A histidine on one of the target's helices, with a valine and a leucine about a turn away, marked the site in this run. The target was a DUF2267 domain-containing protein from Streptomyces, possibly just one domain of it, and the binder was a 94-residue minibinder that met it mainly through its first and third helices. All structures and outcomes here were computed, and none was measured in an assay.

Target sequence: MIISFTQDDGTVERLSTDDLSAREAAAIEEALGDVQWTRVEALLQLQDPTAMLATVWAFRRRTDPELVFGDFDVPGFKRRLKVRITREEIEDALTNLMVQALSTQAEDTQIDVLTPHLRKLADDPADVDAALDGLGKGHLANRRQVSGD

Starting design: GLSIEQLYAAFIQIAFLIVIIYIDFKEDGKEIKEDEFEKKIDKLFEIADKLDKALKKIDDDEDDDAEYEFEKLLDEFTEIIQEILKELKEAEEQ

Modelled complex:
């Protein structure tokens, strides 16, 4: 996941959770009340303001090691803090939607409902279109293998 | 076929996408009954925790009761997902 942080001067900083050290992840866990990392990830996926704030704080400690979480705040957080999803996360999401559709006979309705929102959540909206194109090629290959027409 | 782990991962990913979309709807000012939606989301994550525990018992012990429990929890999870997706589709079409 990527935290999109709009700074005071209007520049957007992008902070990947993949770049966190284990000690930084532990500091975030402690700041949130000694929660497990999987819970931190769930809170970030929910756009939880405290989880996003703790993550930005952990990155800020790289240059300001004395920064205390209780003293760190982001005014206007609804506009300035967002969680964005990576290309890999988009690909996994679309693959998982296809898996569920096959298991429940759900058709294109779920993908159609979710696709516009995936573009909004994507760090790069073009990644959604690329991933959908890859799924379409996979589906065509499967249909040719089954169909004798 | 799909393994039990693949099914679990697929359904968990859909639950997270649903939450992200819900947050977007709130930010866009869409008319959603927040209390009812958040209760369904809380129940999804409660069931997800139980699914994870059941999956670990299946992997470690090959427990037939754990497989049955996993299947029942997955059915309940699916029903809630389908209710939420239907409501999101209706909200999108306003």

The first candidate was L2Q, in a binder loop where Leu2 lay against the target's Val99. Given this edit, the variant was expected to equal the starting design in binding. Glutamine still reached Val99, suggesting that this peripheral contact did not need a fully nonpolar partner. The starting design was kept.

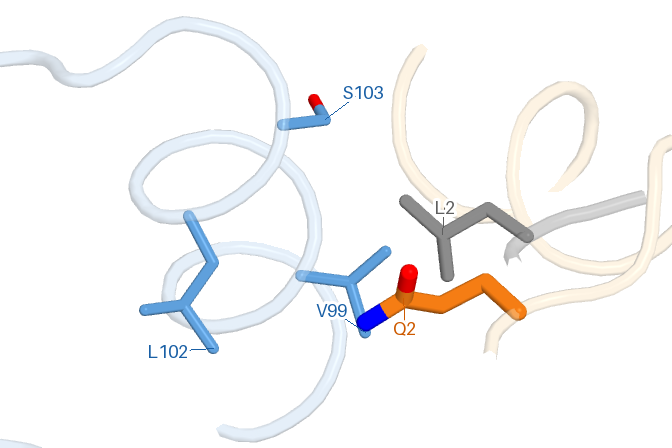
L2Q beside target Val99, Leu102 and Ser103, with the old side chain gray, the new one orange and the target's residues blue. Throughout, dashed lines are the polar contacts of just the one model drawn; the text follows the consensus of the predictions, so the two can differ.

D24L replaced an aspartate on the binder's first helix that only grazed the target's His117, Lys120 and Leu121. The edit was predicted to be binding-neutral. Leucine settled against Leu121, and binder Phe11 and Thr78 picked up contacts elsewhere, but these additions brought no evident benefit and the edit was dropped.

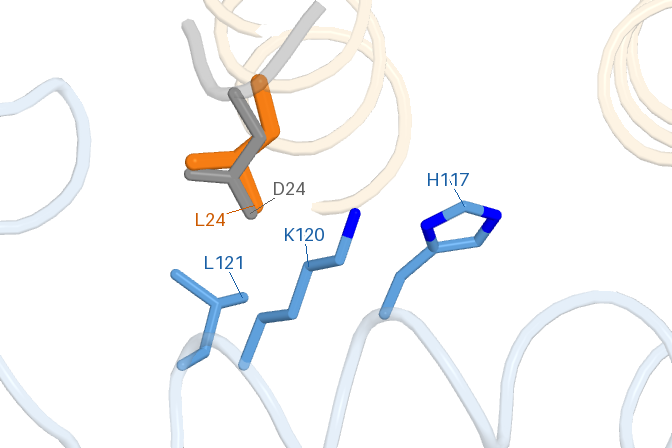
D24L with target His117, Lys120 and Leu121.

A10V enlarged a first-helix alanine that sat against the target's Asn96 and Val99. The change was predicted to hurt binding, and the variant could not be placed reliably on the target. The helices probably approached too closely here to admit a branched side chain, so alanine stayed.

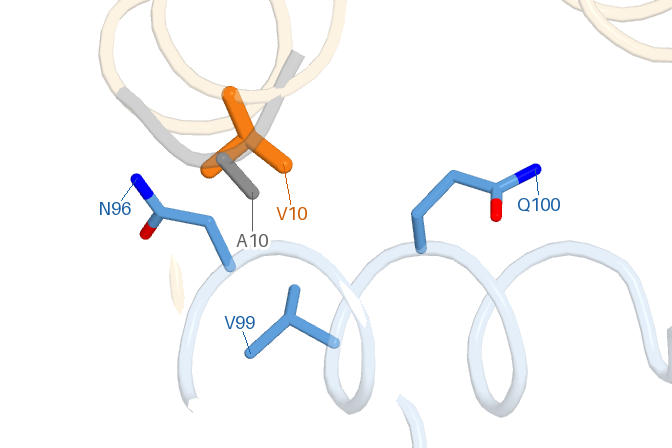
A10V with target Asn96, Val99 and Gln100.

I23L rearranged the branching of a first-helix residue touching the target's Leu46 and Gln47. Against the target, this variant was modelled to perform on par with the starting design. Leucine merely brushed Leu46, which suggested that the original contacts had contributed little. It was not kept.

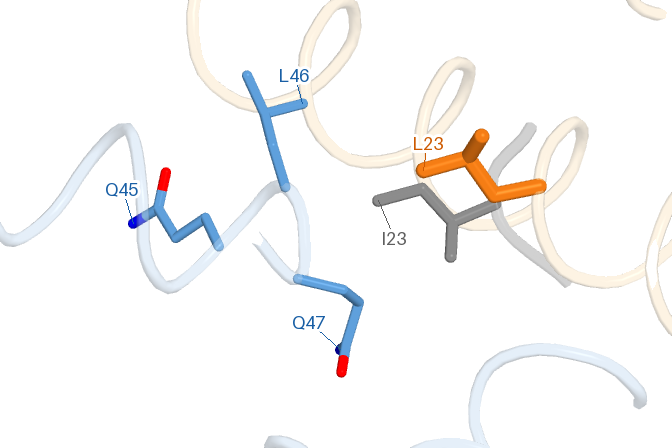
I23L with target Gln45, Leu46 and Gln47.

I20Y+L85F put an aromatic ring on each of the binder's contacting helices. Ile20 had rested on the target's Gln45 and Leu121, and Leu85 on its Gln110. In this variant, predicted recognition of the target was greatly improved. Tyr20 lay against Gln47 and Leu121, Phe85 covered Val113 as well as Gln110, and binder Leu17 reached the target's Leu114. More nonpolar surface was plausibly buried, though this candidate alone could not divide the credit between the edits. It became the best design so far.

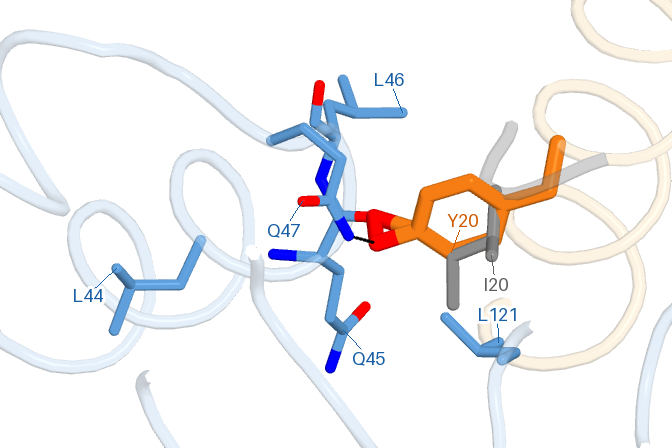
I20Y with target Leu44, Gln45, Leu46, Gln47 and Leu121.

E92M came at the far end of the binder's third helix, where the glutamate scarcely reached the target's Pro116 and His117. Given this edit, the variant was expected to surpass the best design so far in binding. Methionine lay on the target's Val113, as binder Ile21 now did too, and binder Lys89 formed a salt bridge with the target's Asp112, although binder Phe16 and Tyr20 gave up contacts with Leu46 and Gln47. A flexible nonpolar chain probably suited the valine better than a carboxylate had. The edit was carried forward.

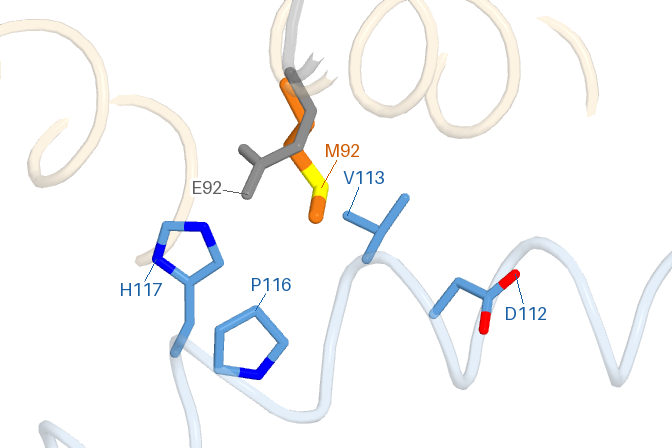
E92M with target Asp112, Val113, Pro116 and His117.

I21H altered the first-helix isoleucine nestled among the target's Val113, Leu114 and His117. It was predicted to be a large loss for binding, and no trustworthy arrangement of the complex emerged. A flat, polar imidazole was presumably a poor substitute for an aliphatic side chain in this largely nonpolar spot. Isoleucine was retained.

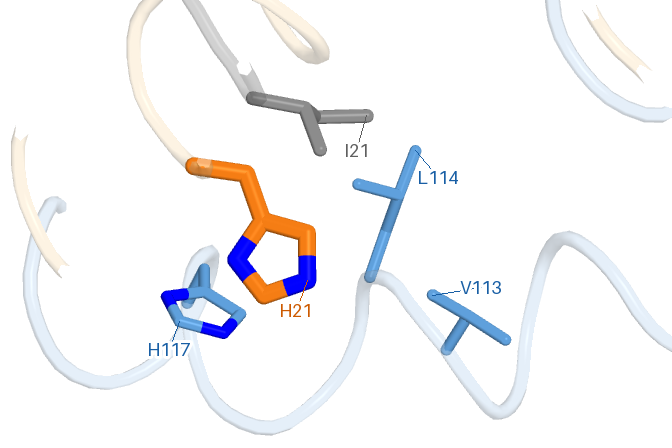
I21H with target Val113, Leu114 and His117.

I23K returned to binder Ile23, by then only in glancing contact with the target's Leu46. The change was predicted to be neutral for binding. Lysine donated a hydrogen bond to the Leu46 backbone, but at what seemed an exposed edge, water could probably do that job as well. The edit was set aside.

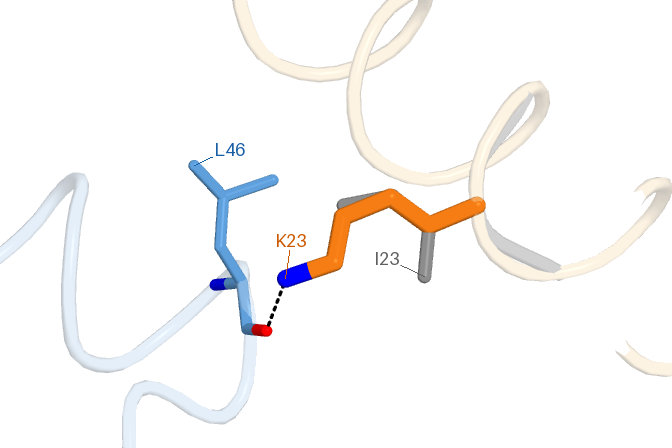
I23K with target Leu46.

Y20K removed the binder's tyrosine ring, which now lay against the target's His117 and Leu121. Against the target, the variant was predicted to perform far worse than the best design so far. Lysine only skimmed Gln45, Leu46 and His117, while binder Gln13 and Phe16 lost contacts farther along the helix. The likely cost was uncovering Leu121 and bringing a charge into a place that preferred nonpolar surface. Tyrosine stayed.

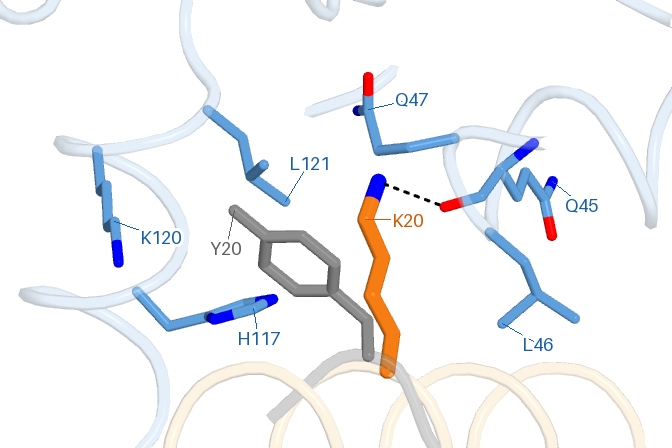
Y20K with target Gln45, Leu46, Gln47, His117, Lys120 and Leu121.

I81N made a polar residue of a third-helix isoleucine that leaned on the target's Gln100. In this variant, computed recognition of the target was far poorer than in the best design so far. Asparagine did hydrogen-bond to Gln100, but binder Tyr20 left the target's His117, and binder Thr78 shifted from Leu102 to Thr104. The new bond apparently could not repay the lost nonpolar packing, which may also have braced the binder's own helices. The edit was discarded.

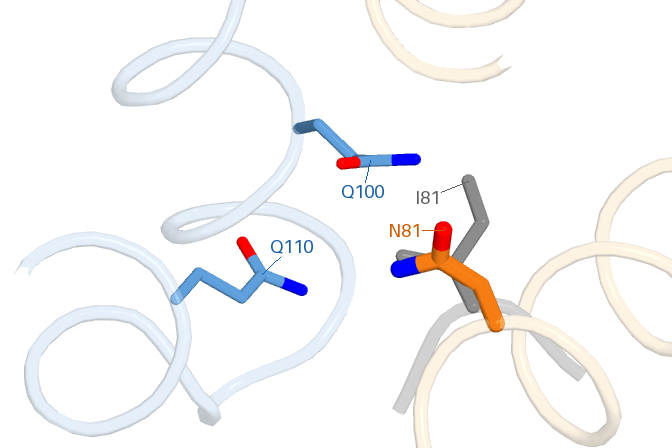
I81N with target Gln100 and Gln110.

I21P put proline in place of binder Ile21, the partner of the target's Val113, Leu114 and His117. Given this edit, the variant was expected to fall far short of the best design so far in binding. Proline touched the same residues, so its own contacts did not explain the result. It lacks the amide hydrogen a helix needs and probably distorted this one, consistent with binder Tyr20 moving from His117 to Gln45 and binder Ile81 leaving Gln100. It was not kept.

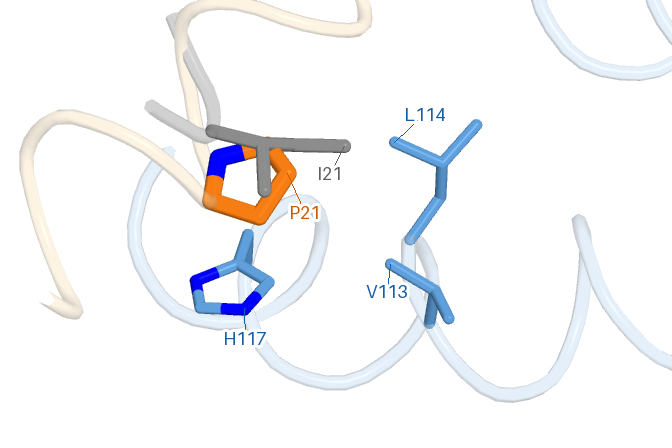
I21P with target Val113, Leu114 and His117.

Q82M+K86N changed third-helix residues that lay just within reach of the target's Ala106 and Thr109, respectively. The pair was predicted to be a loss for binding. Met82 found the target's Thr104 and Asn86 remained marginal, while binder Ile14 lost Gln100 and binder Thr78 lost Leu102. Those losses may have outweighed the gains, including binder Phe16 touching Leu46, but neither edit could be blamed individually. Both were dropped.

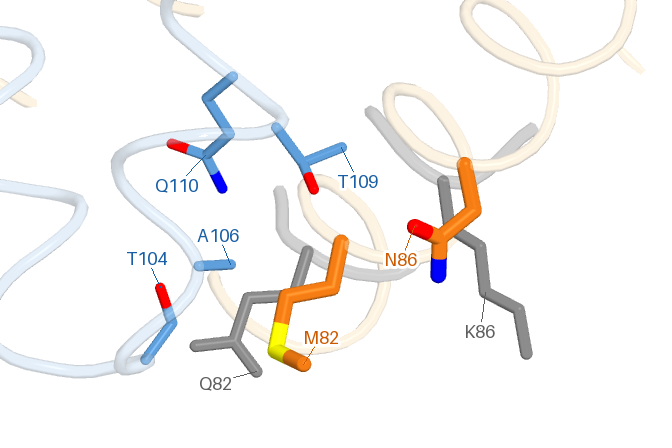
Q82M+K86N with target Thr104, Ala106, Thr109 and Gln110.

D24N took the charge off binder Asp24, which in the best design so far lay against the target's His117 and Lys120, hydrogen-bonded to the former and salt-bridged to the latter. The change was predicted to help binding. Asparagine hydrogen-bonded to both, and binder Glu27 took up the salt bridge with Lys120. An amide may have been cheaper to bury than a carboxylate while still making the polar bonds that leucine could not. This became the best design so far.

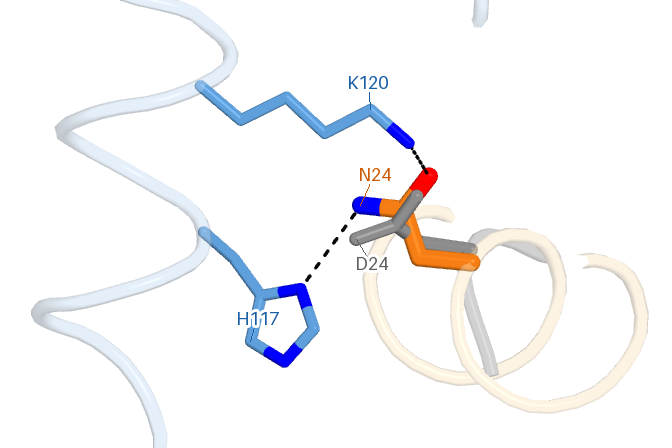
D24N with target His117 and Lys120.

I21Q offered glutamine where binder Ile21 met the target's Val113, Leu114 and His117. Against the target, the variant was modelled to perform far worse than the best design so far, and its position on the target was uncertain. Glutamine suits helices well, so, as with histidine, polarity in a nonpolar pocket was the likelier problem. Ile21 remained.

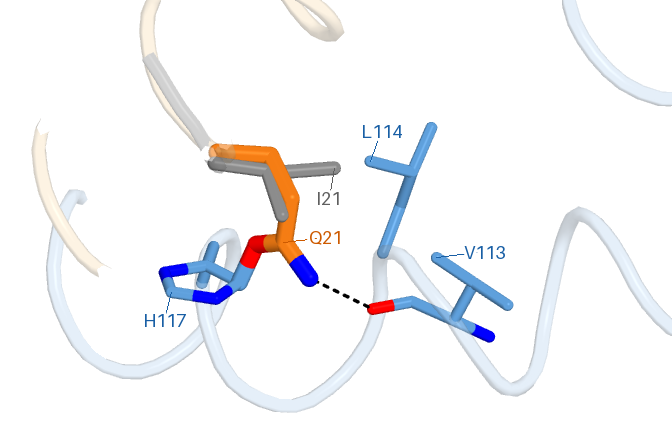
I21Q with target Val113, Leu114 and His117.

Q13N+F16N shortened a pair of first-helix side chains. Gln13 had touched the target's Ala93 and hydrogen-bonded to its Asn96, while Phe16 had spread over its Arg39, Ala42 and Leu46. In this variant, predicted recognition was about equal to that of the best design so far. Asn13 kept the bond to Asn96, Asn16 hardly reached Ala42 and Gln45, and binder Leu17 lost Gln45. The ring seemed dispensable despite its broad contact, unless the edits offset each other. Neither was carried forward.

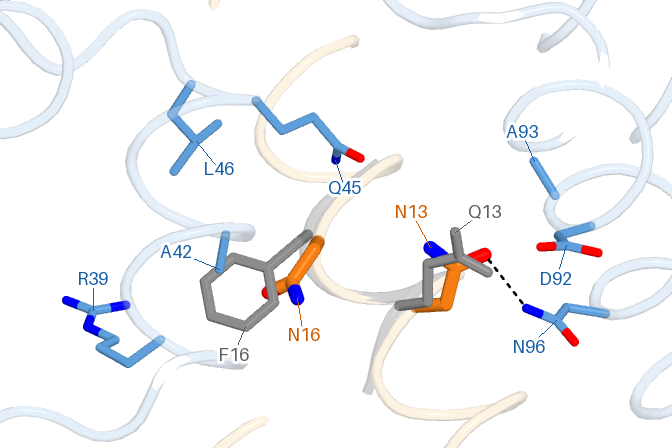
Q13N+F16N with target Arg39, Ala42, Gln45, Leu46, Asp92, Ala93 and Asn96.

Y20Q exchanged the binder's ring over the target's His117 and Leu121 for an amide. Given this edit, the variant was expected to fall short of the best design so far in binding. Glutamine touched Gln45 and hydrogen-bonded to His117, but it abandoned Leu121, and binder Asn24 lost its packing with His117 and its bond to Lys120. A neutral polar group seemed a poor fit here too, and the edit was discarded.

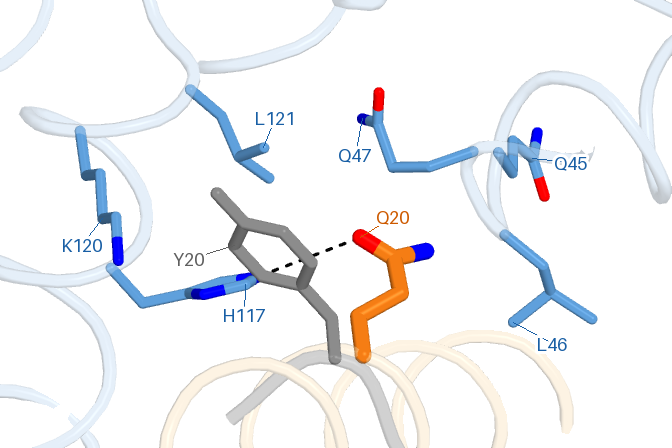
Y20Q with target Gln45, Leu46, Gln47, His117, Lys120 and Leu121.

Y20V put a small branched residue in place of that same tyrosine against the target's His117 and Leu121. The edit was predicted to be binding-neutral. Valine also left Leu121, but it tucked against Ala42, Gln45, Leu46 and His117, with contacts reshuffled elsewhere. Set beside lysine and glutamine, this suggested that nonpolar packing mattered more than the ring or Leu121 in particular. The design with tyrosine was kept.

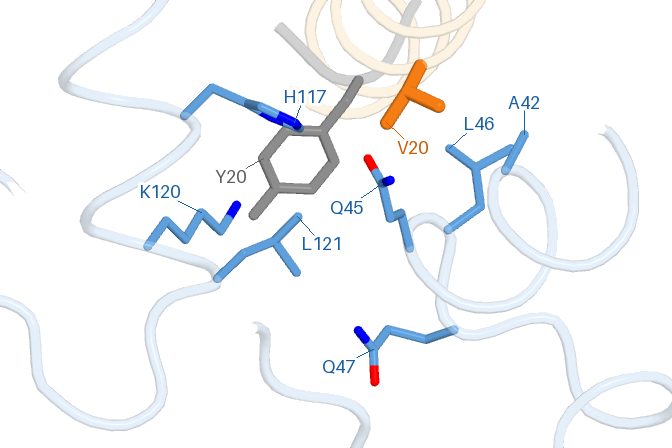
Y20V with target Ala42, Gln45, Leu46, Gln47, His117, Lys120 and Leu121.

F85L restored the binder's original leucine where Phe85 covered the target's Gln110 and Val113. The change was predicted to hurt binding severely, and it left no dependable model of the complex. Leucine was probably too small to span that surface. This reversal showed that the phenylalanine mattered in its own right, at least in this background, and it stayed.

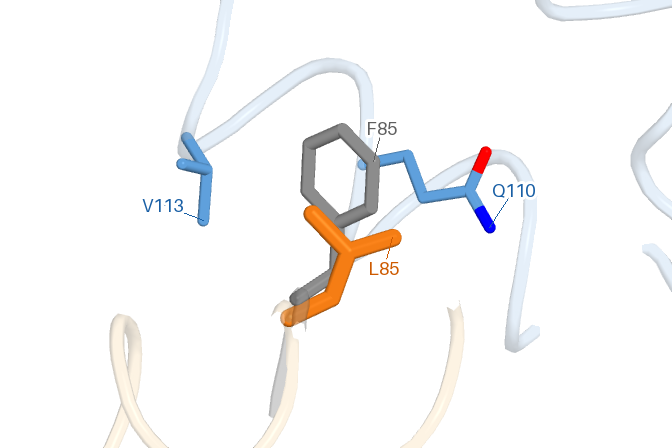
F85L, with the variant laid onto the earlier design's pose, beside target Gln110 and Val113.

The best design overall carried I20Y+D24N+L85F+E92M. It was predicted to bind far better than the start, with a confidently modelled interface.

Final design: GLSIEQLYAAFIQIAFLIVYIYINFKEDGKEIKEDEFEKKIDKLFEIADKLDKALKKIDDDEDDDAEYEFEKLLDEFTEIIQEIFKELKEAMEQ

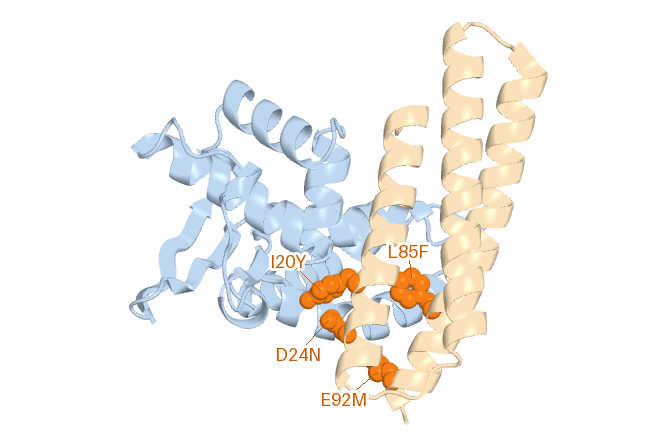
The whole final complex, with the target pale blue, the binder pale orange and the side chains that differ from the start as orange spheres.

The predictions favor a binder that covers the target's Val113, Leu114 and neighboring His117 with nonpolar side chains: isoleucine at binder position 21, phenylalanine at 85 and methionine at 92. They favor tyrosine or valine at binder position 20, isoleucine at 81 against the target's Gln100, and a small alanine at 10 against its Asn96 and Val99. Polar groups fit best beside the target's His117 and Lys120, where the binder's Asn24 made hydrogen bonds and its Glu27 supplied the charge. Binder positions 2 and 23 appeared tolerant, as did 13 and 16 when changed together.

The predictions argue against lysine or glutamine at binder position 20, polar residues at 21 or 81, proline at 21, extra bulk at 10 and a smaller side chain at 85. On this target, a new hydrogen bond was not expected to make up for lost nonpolar packing.